Mutating an antibody Fv against DNA polymerase III subunit chi

The target is bacterial DNA polymerase III subunit chi: MTQVDFYILKEQAKANRYMLACRLVEKIYHQGRRVFIHTVSNEEARHMDRLLWTFRQGSFVPHAQLQDANSAVTPVIIGCGGDAVEESDVLINLTTDVPNFFSRFERVAEVIDKEPELKTAGRERFRFYRDRGYPLNTHEIS

The starting Fv is: VH: QVQLVQSGAEVKKPGASVKVSCKASGYTFTRHGIHWVRQAPGQRPEWMGWILPYDGSTKYSQKFQDRVNLTRDTSASTVFMELINLRFEDTAIYYCIRDYDDDPWGQGTLVTVSS VL: EIVLTQSPLSLPVTLGQPASISCRSSQDLSSFLGGSFLNWFQQRPGQSPRRLIYKASNRDSGVPDRFSGSGSGTDFTLRISRVEAEDIGVYYCMQNSRSQKTFGQGTRLEIK

Folding the sequences together gives this model.
Amino acid sequence: MTQVDFYILKEQAKANRYMLACRLVEKIYHQGRRVFIHTVSNEEARHMDRLLWTFRQGSFVPHAQLQDANSAVTPVIIGCGGDAVEESDVLINLTTDVPNFFSRFERVAEVIDKEPELKTAGRERFRFYRDRGYPLNTHEIS
Amino acid sequence: QVQLVQSGAEVKKPGASVKVSCKASGYTFTRHGIHWVRQAPGQRPEWMGWILPYDGSTKYSQKFQDRVNLTRDTSASTVFMELINLRFEDTAIYYCIRDYDDDPWGQGTLVTVSS
Amino acid sequence: EIVLTQSPLSLPVTLGQPASISCRSSQDLSSFLGGSFLNWFQQRPGQSPRRLIYKASNRDSGVPDRFSGSGSGTDFTLRISRVEAEDIGVYYCMQNSRSQKTFGQGTRLEIK
């Protein structure tokens, strides 16, 4: 029973979707949970990889891109596509579509950035989950 | 207005099976998940599983996964809980619940397992 | 599996006096950006359980002001400021942090 949380960046928010994802990852990791960050491309995956080292001084969240990950020691994995078939705890979705593997996960964090086209894609993903009866929670980020 | 109406009480022997129905009304059946919870006399409620009427997807508790089957009939707006290989400790009231954990409960179905 | 441990399991109280029920979780129930995945239910004699508190501290619709929830992480408390006769029943905590839901053992509230 996948539970879905929408994290919506308000117009006045200083963070973007990548910074918000870093904040979410840190919280989830400290609760002892695993995270898969789903990106549209390997380029975005590399951006998230670098940002997790630098977004906050003193943050030391173990992470790796999917091709480099050892699941026994790496609680945060970054990649694109369904290649992370052994991951089933928390999904952070940085893409514009609902990934077809979403229901394997216990929780999905949908991140909605401020740009108009990203908002439109976010509304489509919200309708997808709502029309199917998945539990939904919404969080506005300022 | 929203209602979940369950089938009547049942008496079963050990080793038999039971199938409890839960008919939904007052809302769009395919837009809400249904949970099943049981409560033995004097005991805490136990979550058994969940079904998504939209496509029939299910998730079961580890305790029950080998003995419980959840199904639905969208044309009848009804979900079914089947529990097989009944034991004395399966004597309980069985509830269907709309959505996550806070929406209407069915009235409950007493299943008694006795020899 | 997340285990919830309630204390006390039996709670005799005098009408008009406060009551307090504890729930401890084997795992941290904090949500990612605030709140906790912990609910409180009341079950009156002969009735199905009714939710009182969700996300540790939010009172459900129609629940009297005398009920309040507090706590975070692994330790949670349900308080009744002034017990009334209608409050007789069993109180359960329940977690929804994981898909496999679990309940506490229950606390039986009864009038002395």

All structures and binding outcomes here are computational predictions, and none has been measured.

Round 1 is H:Y100E + L:F37K (H: and L: mark the binder's heavy and light chains, each numbered sequentially; target residues have no prefix). H:Tyr100 in CDR-H3 rests against Met1, Gln3 and Pro135, and L:Phe37 in CDR-L1 against Arg107. The variant is predicted to bind much more weakly, so the start remains the parent sequence. The model cannot place it reliably. Putting charges where rings sat may be costly, especially a lysine beside Arg107, but either mutation could be responsible.

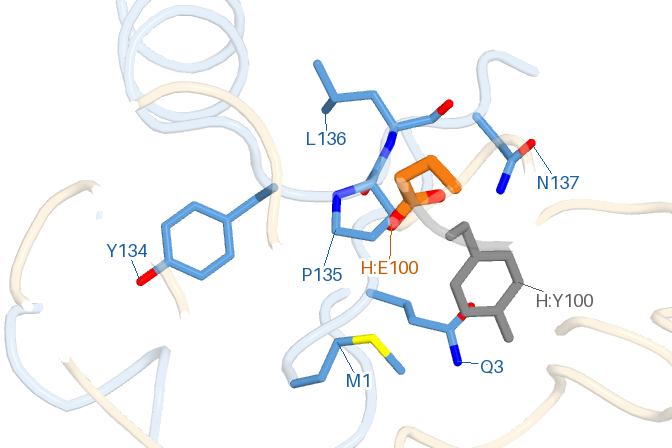
H:Y100E laid onto the parent pose near Met1, Gln3 and Pro135, with the old side chain gray, the new one orange and target residues blue. The close-ups each come from a single predicted structure, whose polar contacts are dashed; only those that persist from model to model count as bonds in the text.

Round 2 tries H:R31S + H:Y100F. Besides the same tyrosine, this changes H:Arg31 in CDR-H1, which forms a salt bridge with Asp131 but sits near the like-charged Arg130. Computed binding holds level, and the parent sequence stays. The serine only grazes the target, the phenylalanine has no lasting contact, and L:Asn96 gains a hydrogen bond to Gln3. Losing an attraction and a repulsion together may roughly cancel out.

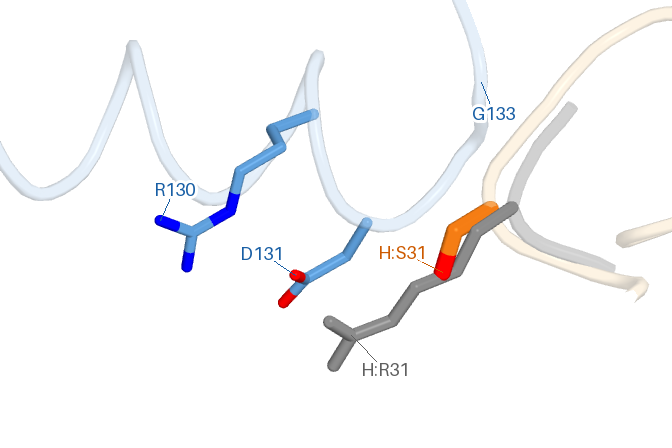
H:R31S beside Arg130, Asp131 and Gly133.

Round 3 pairs H:G33Y + H:D99N, in CDR-H1 and CDR-H3, where both original residues just brush Gly133. By the model, this design is far less likely to bind. No dependable pose emerges; a tyrosine may not fit in the glycine's space, though the lost charge could also matter.

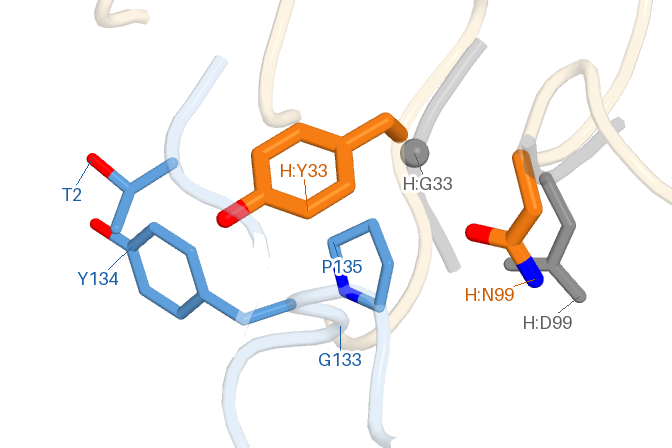
H:G33Y + H:D99N overlaid on the parent pose near Gly133, Tyr134 and Pro135.

Round 4 makes L:L29V + L:S31A in CDR-L1. L:Leu29 has no stable target contact, while the backbone of L:Ser31 hydrogen-bonds to Gln31. The pair scores above the parent sequence and replaces it. The valine remains off the target and the alanine only skims Gln31. The L:Ser97 backbone bond to Arg33 and the L:Arg98 salt bridge to Asp89 also go, so the contacts do not explain the gain.

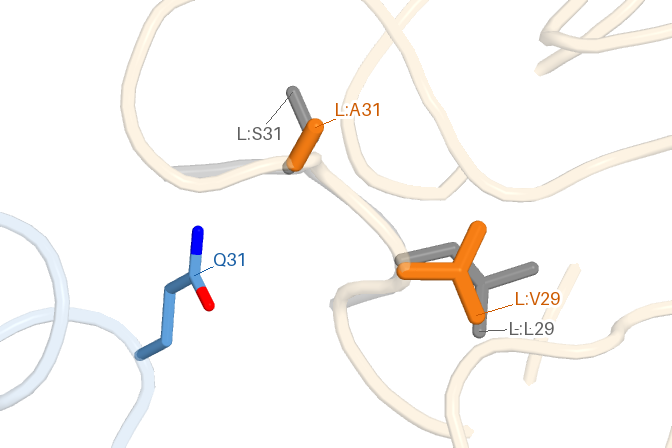
L:L29V + L:S31A with Gln31.

Round 5 is H:Y54E + L:K55L. H:Tyr54 in CDR-H2 lies against Arg132, and L:Lys55 in CDR-L2 hydrogen-bonds to Asn137. Computed binding goes down sharply, and the pair is dropped. The pose is uncertain, but leucine cannot make that side-chain bond and glutamate lacks the ring's flat surface, so either loss may contribute.

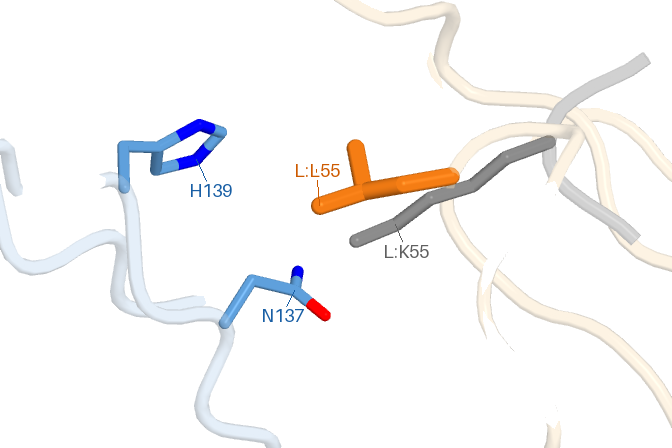
L:K55L near Asn137 and His139.

Round 6 brings H:D102F + L:S97Q. H:Asp102 in CDR-H3 makes no consistent contact, and L:Ser97 in CDR-L3 lightly touches Gln3, Arg33 and Arg107. The variant is predicted to bind more tightly and becomes the parent sequence. L:Gln97 hydrogen-bonds to Arg33 and, through its backbone, to Gln3 and Arg107. Among other shifts, L:Arg98 takes over the Glu106 salt bridge from H:Lys59. Glutamine's longer reach is a plausible explanation, since H:Phe102 stays off the target, but neither mutation is tested alone.

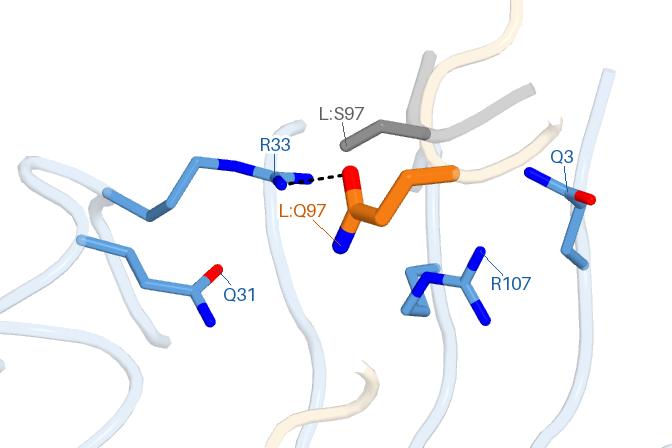
L:S97Q among Gln3, Gln31, Arg33 and Arg107.

Round 7 tests L:L33F in CDR-L1, where the leucine nestles against Tyr7 and the helix residues Arg23, Leu24 and Lys27. It scores below the parent sequence and is set aside. The ring reaches Leu20 and Ile141 as well, but hydrogen bonds reshuffle elsewhere, with L:Gln97 and L:Lys101 losing theirs to Gln3. Extra bulk may buy local contact at the expense of the neighboring loop's fit.

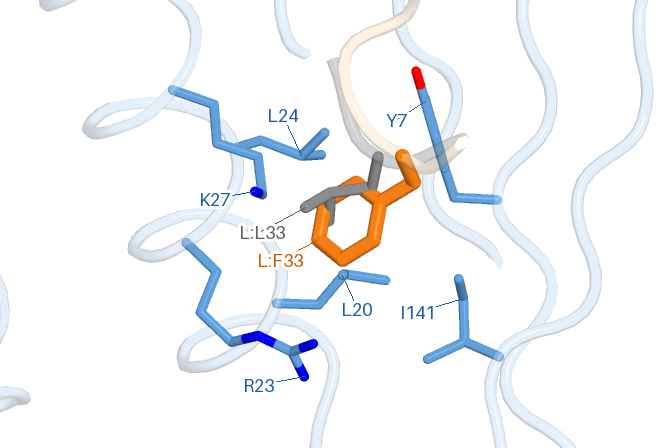
L:L33F against Tyr7, Leu20, Arg23, Leu24, Lys27 and Ile141.

Round 8 introduces H:G33D at the glycine that brushes Gly133. This is predicted to diminish binding greatly. The aspartate presses on Met1, while L:Ser99 loses its hydrogen bond to the Met1 backbone and L:Lys101 its bond to Gln3. Taken with round 3, this suggests little room for a side chain beside the target's N-terminus.

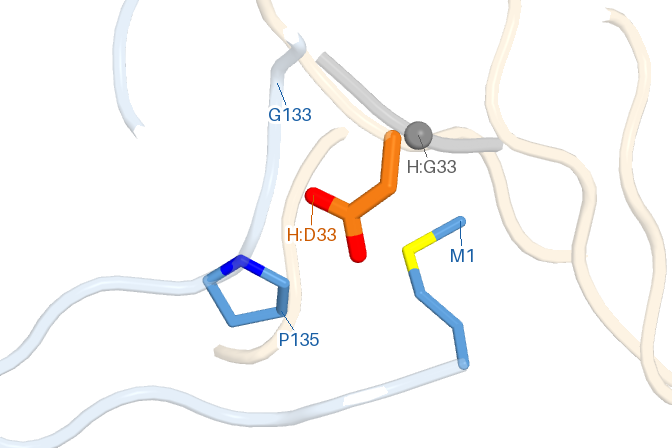
H:G33D with Met1, Gly133 and Pro135.

Round 9 is L:L33I, again at the leucine lying on Tyr7 and the helix. It scores about the same, so leucine stays. Isoleucine keeps Tyr7, Arg23 and Leu24, gives up Lys27 and adds a backbone hydrogen bond to His139. An aliphatic side chain of this size seems to suit the patch in either shape.

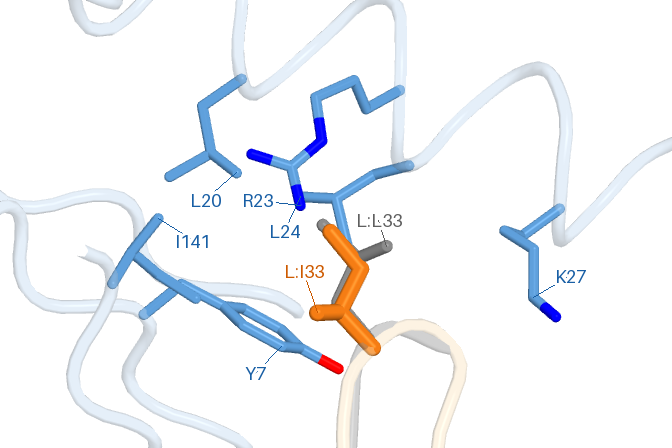
L:L33I beside Tyr7, Arg23, Leu24 and Lys27.

Round 10 makes H:D103E at a CDR-H3 residue with no regular target partner. Computed binding is essentially unchanged, and the mutation is not kept. Glutamate also finds no partner, so a swap that preserves charge probably alters little.

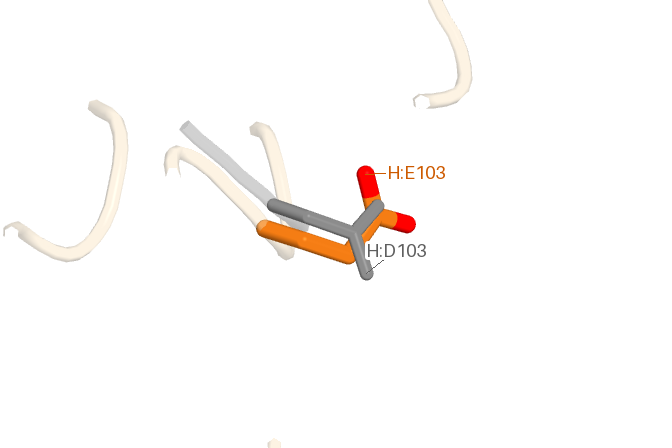
H:D103E, with no target residue near enough to draw.

Round 11 tries L:R98H in CDR-L3. The arginine lies against Arg33, despite their like charges, and forms a salt bridge with Glu106. The model makes this variant much less likely to bind. Histidine holds no steady contact, and its neighbors L:Gln97 and L:Ser99 lose hydrogen bonds to Gln3, Met1 and Glu106. The long, positive side chain appears to anchor this stretch of loop.

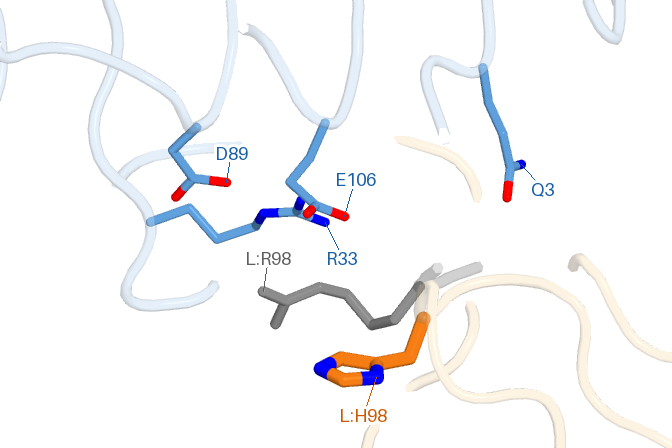
L:R98H near Gln3, Arg33, Asp89 and Glu106.

Round 12 puts L:R98D at the same arginine, between Arg33 and Glu106. The result scores far below the parent sequence, so arginine stays. Aspartate scarcely reaches Gln3, and the same neighboring bonds disappear, although H:Lys59 recovers its salt bridge. A negative charge might seem to complement Arg33, but reaching and pairing with Glu106 probably matters more.

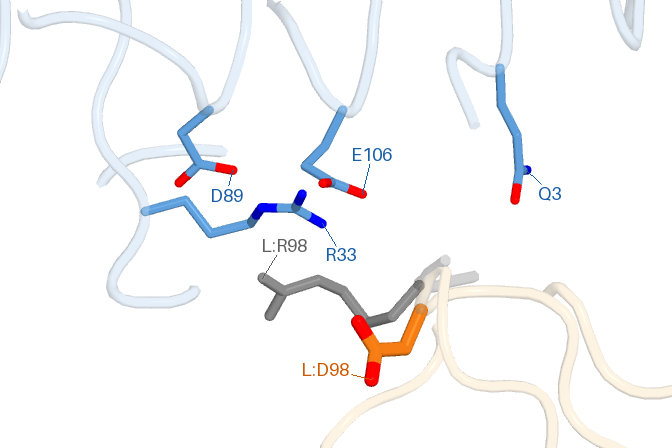
L:R98D near Gln3, Arg33, Asp89 and Glu106.

Round 13 combines L:F32S + L:L33K. L:Phe32 sits against Ile28, Gln31, Val90 and Arg107, and L:Leu33 covers Tyr7, Arg23, Leu24 and Lys27. Predicted binding is far weaker, and neither is kept. There is no trustworthy pose to inspect, but the pair likely strips away hydrophobic packing while bringing a positive charge toward Arg23 and Lys27.

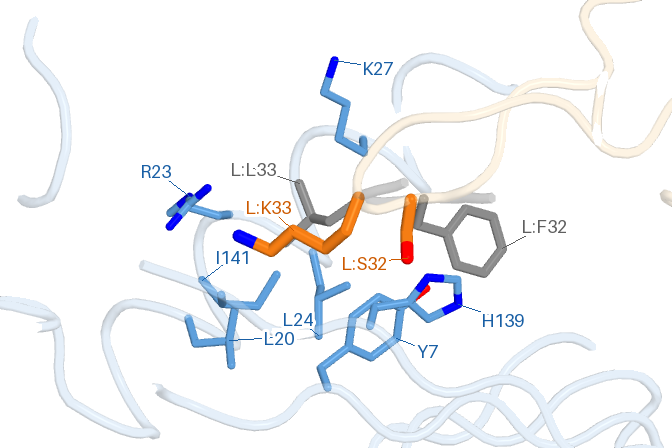
L:F32S + L:L33K laid onto the parent pose by Tyr7, Arg23, Leu24 and Lys27.

Round 14 is L:F32D + L:K101Q, changing the ring on Ile28 and Val90 along with the CDR-L3 lysine that hydrogen-bonds to Gln3. Computed binding goes down steeply. The model again fails to settle on a pose. Burying aspartate among nonpolar residues would be costly, which agrees with round 13, though L:Phe32 is never mutated by itself.

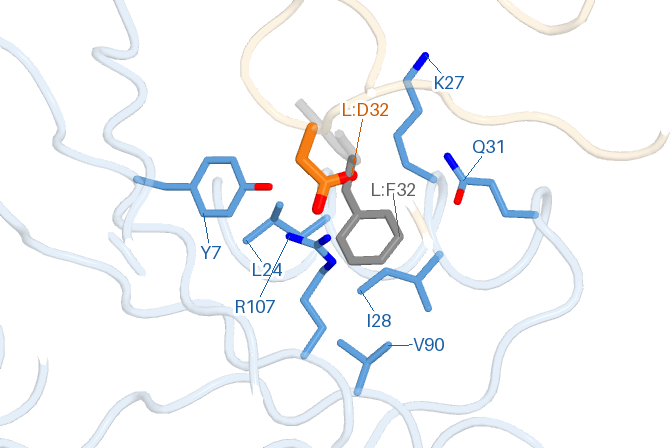
L:F32D overlaid on the parent pose among Ile28, Gln31, Val90 and Arg107.

Round 15 tests L:G34R at a CDR-L1 glycine in glancing contact with His139. The variant is predicted to bind much more weakly and is discarded. With no reliable pose, the cause is a guess: arginine may be too large, or the loop may need glycine's backbone flexibility.

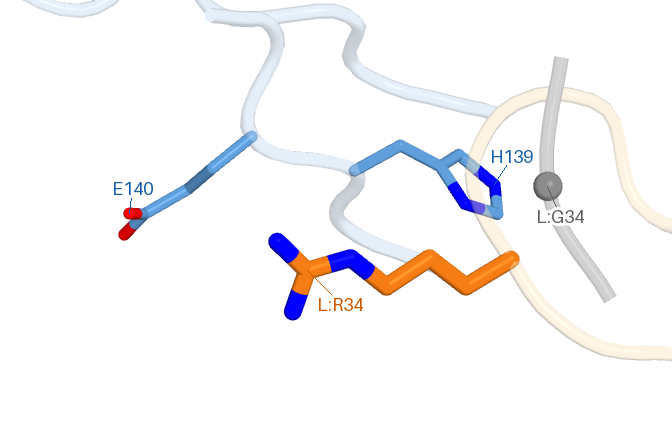
L:G34R laid onto the parent pose near His139 and Glu140.

Round 16 makes L:F37L, where the ring now rests on Arg107 and Asn137. The mutation is predicted to boost binding and joins the parent sequence. Leucine touches both only lightly, but backbone hydrogen bonds form from L:Ala31 to Tyr7 and from L:Asn96 to Gln3. A smaller nonpolar residue may let the light-chain loops seat better, without the charge that lysine brings in round 1.

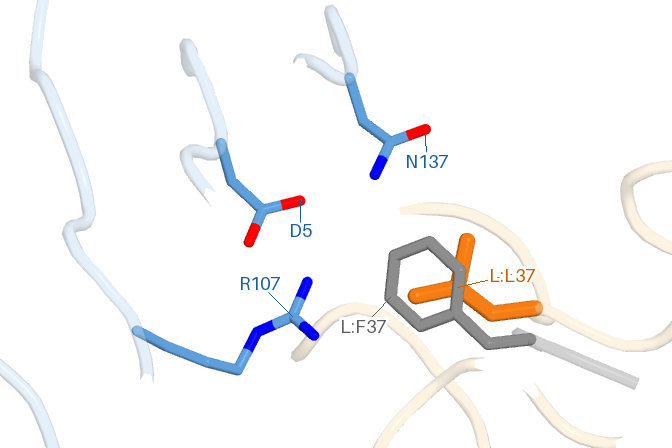
L:F37L beside Asp5, Arg107 and Asn137.

Round 17 applies L:L37F + L:Q97S, restoring two starting residues. L:Leu37 grazes Arg107 and Asn137, and L:Gln97 hydrogen-bonds to Arg33 and Arg107. The pair scores far below the parent sequence, which stands. The ring returns to Arg107 and serine keeps the backbone bond there, but the Arg33 bond goes, as do the L:Arg98 salt bridge and bonds to Tyr7 and Met1. This supports a role for the glutamine, though the effect is mixed with that of losing the leucine.

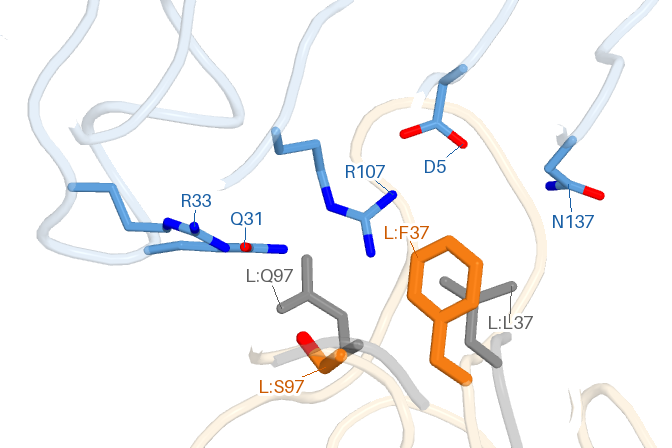
L:L37F + L:Q97S with Arg33, Arg107 and Asn137.

The best design comes from round 16 and carries H:D102F + L:L29V + L:S31A + L:F37L + L:S97Q. It has a confidently modelled interface and is predicted to bind much more tightly than the start: VH: QVQLVQSGAEVKKPGASVKVSCKASGYTFTRHGIHWVRQAPGQRPEWMGWILPYDGSTKYSQKFQDRVNLTRDTSASTVFMELINLRFEDTAIYYCIRDYDFDPWGQGTLVTVSS VL: EIVLTQSPLSLPVTLGQPASISCRSSQDVSAFLGGSLLNWFQQRPGQSPRRLIYKASNRDSGVPDRFSGSGSGTDFTLRISRVEAEDIGVYYCMQNQRSQKTFGQGTRLEIK

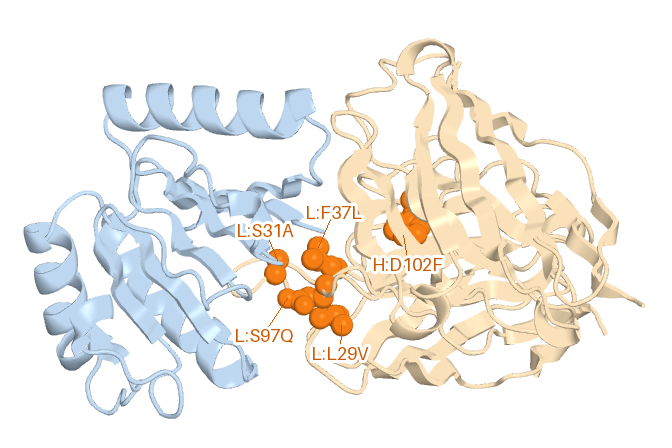
The final complex, with the target pale blue, the binder pale orange and side chains that differ from the start as orange spheres.

For this target, the predictions favor a hydrophobic CDR-L1 beside a polar CDR-L3. That means an aromatic residue like L:Phe32 against Ile28 and Val90, leucine or isoleucine at L:33 against Tyr7 and Leu24, and leucine over phenylalanine at L:37. In CDR-L3 they favor L:Arg98 paired with Glu106, probably helped by L:Gln97 bonding to Arg33, with L:Ser99 and L:Lys101 holding Met1 and Gln3. The heavy chain covers Met1 and the stretch from Asp131 to Leu136, where H:R31S + H:Y100F is tolerated. The predictions disfavor replacing H:Gly33 or L:Gly34 with large or charged residues, putting charges on the hydrophobic contacts, and enlarging L:Leu33 to a ring, even though it touches more of the target.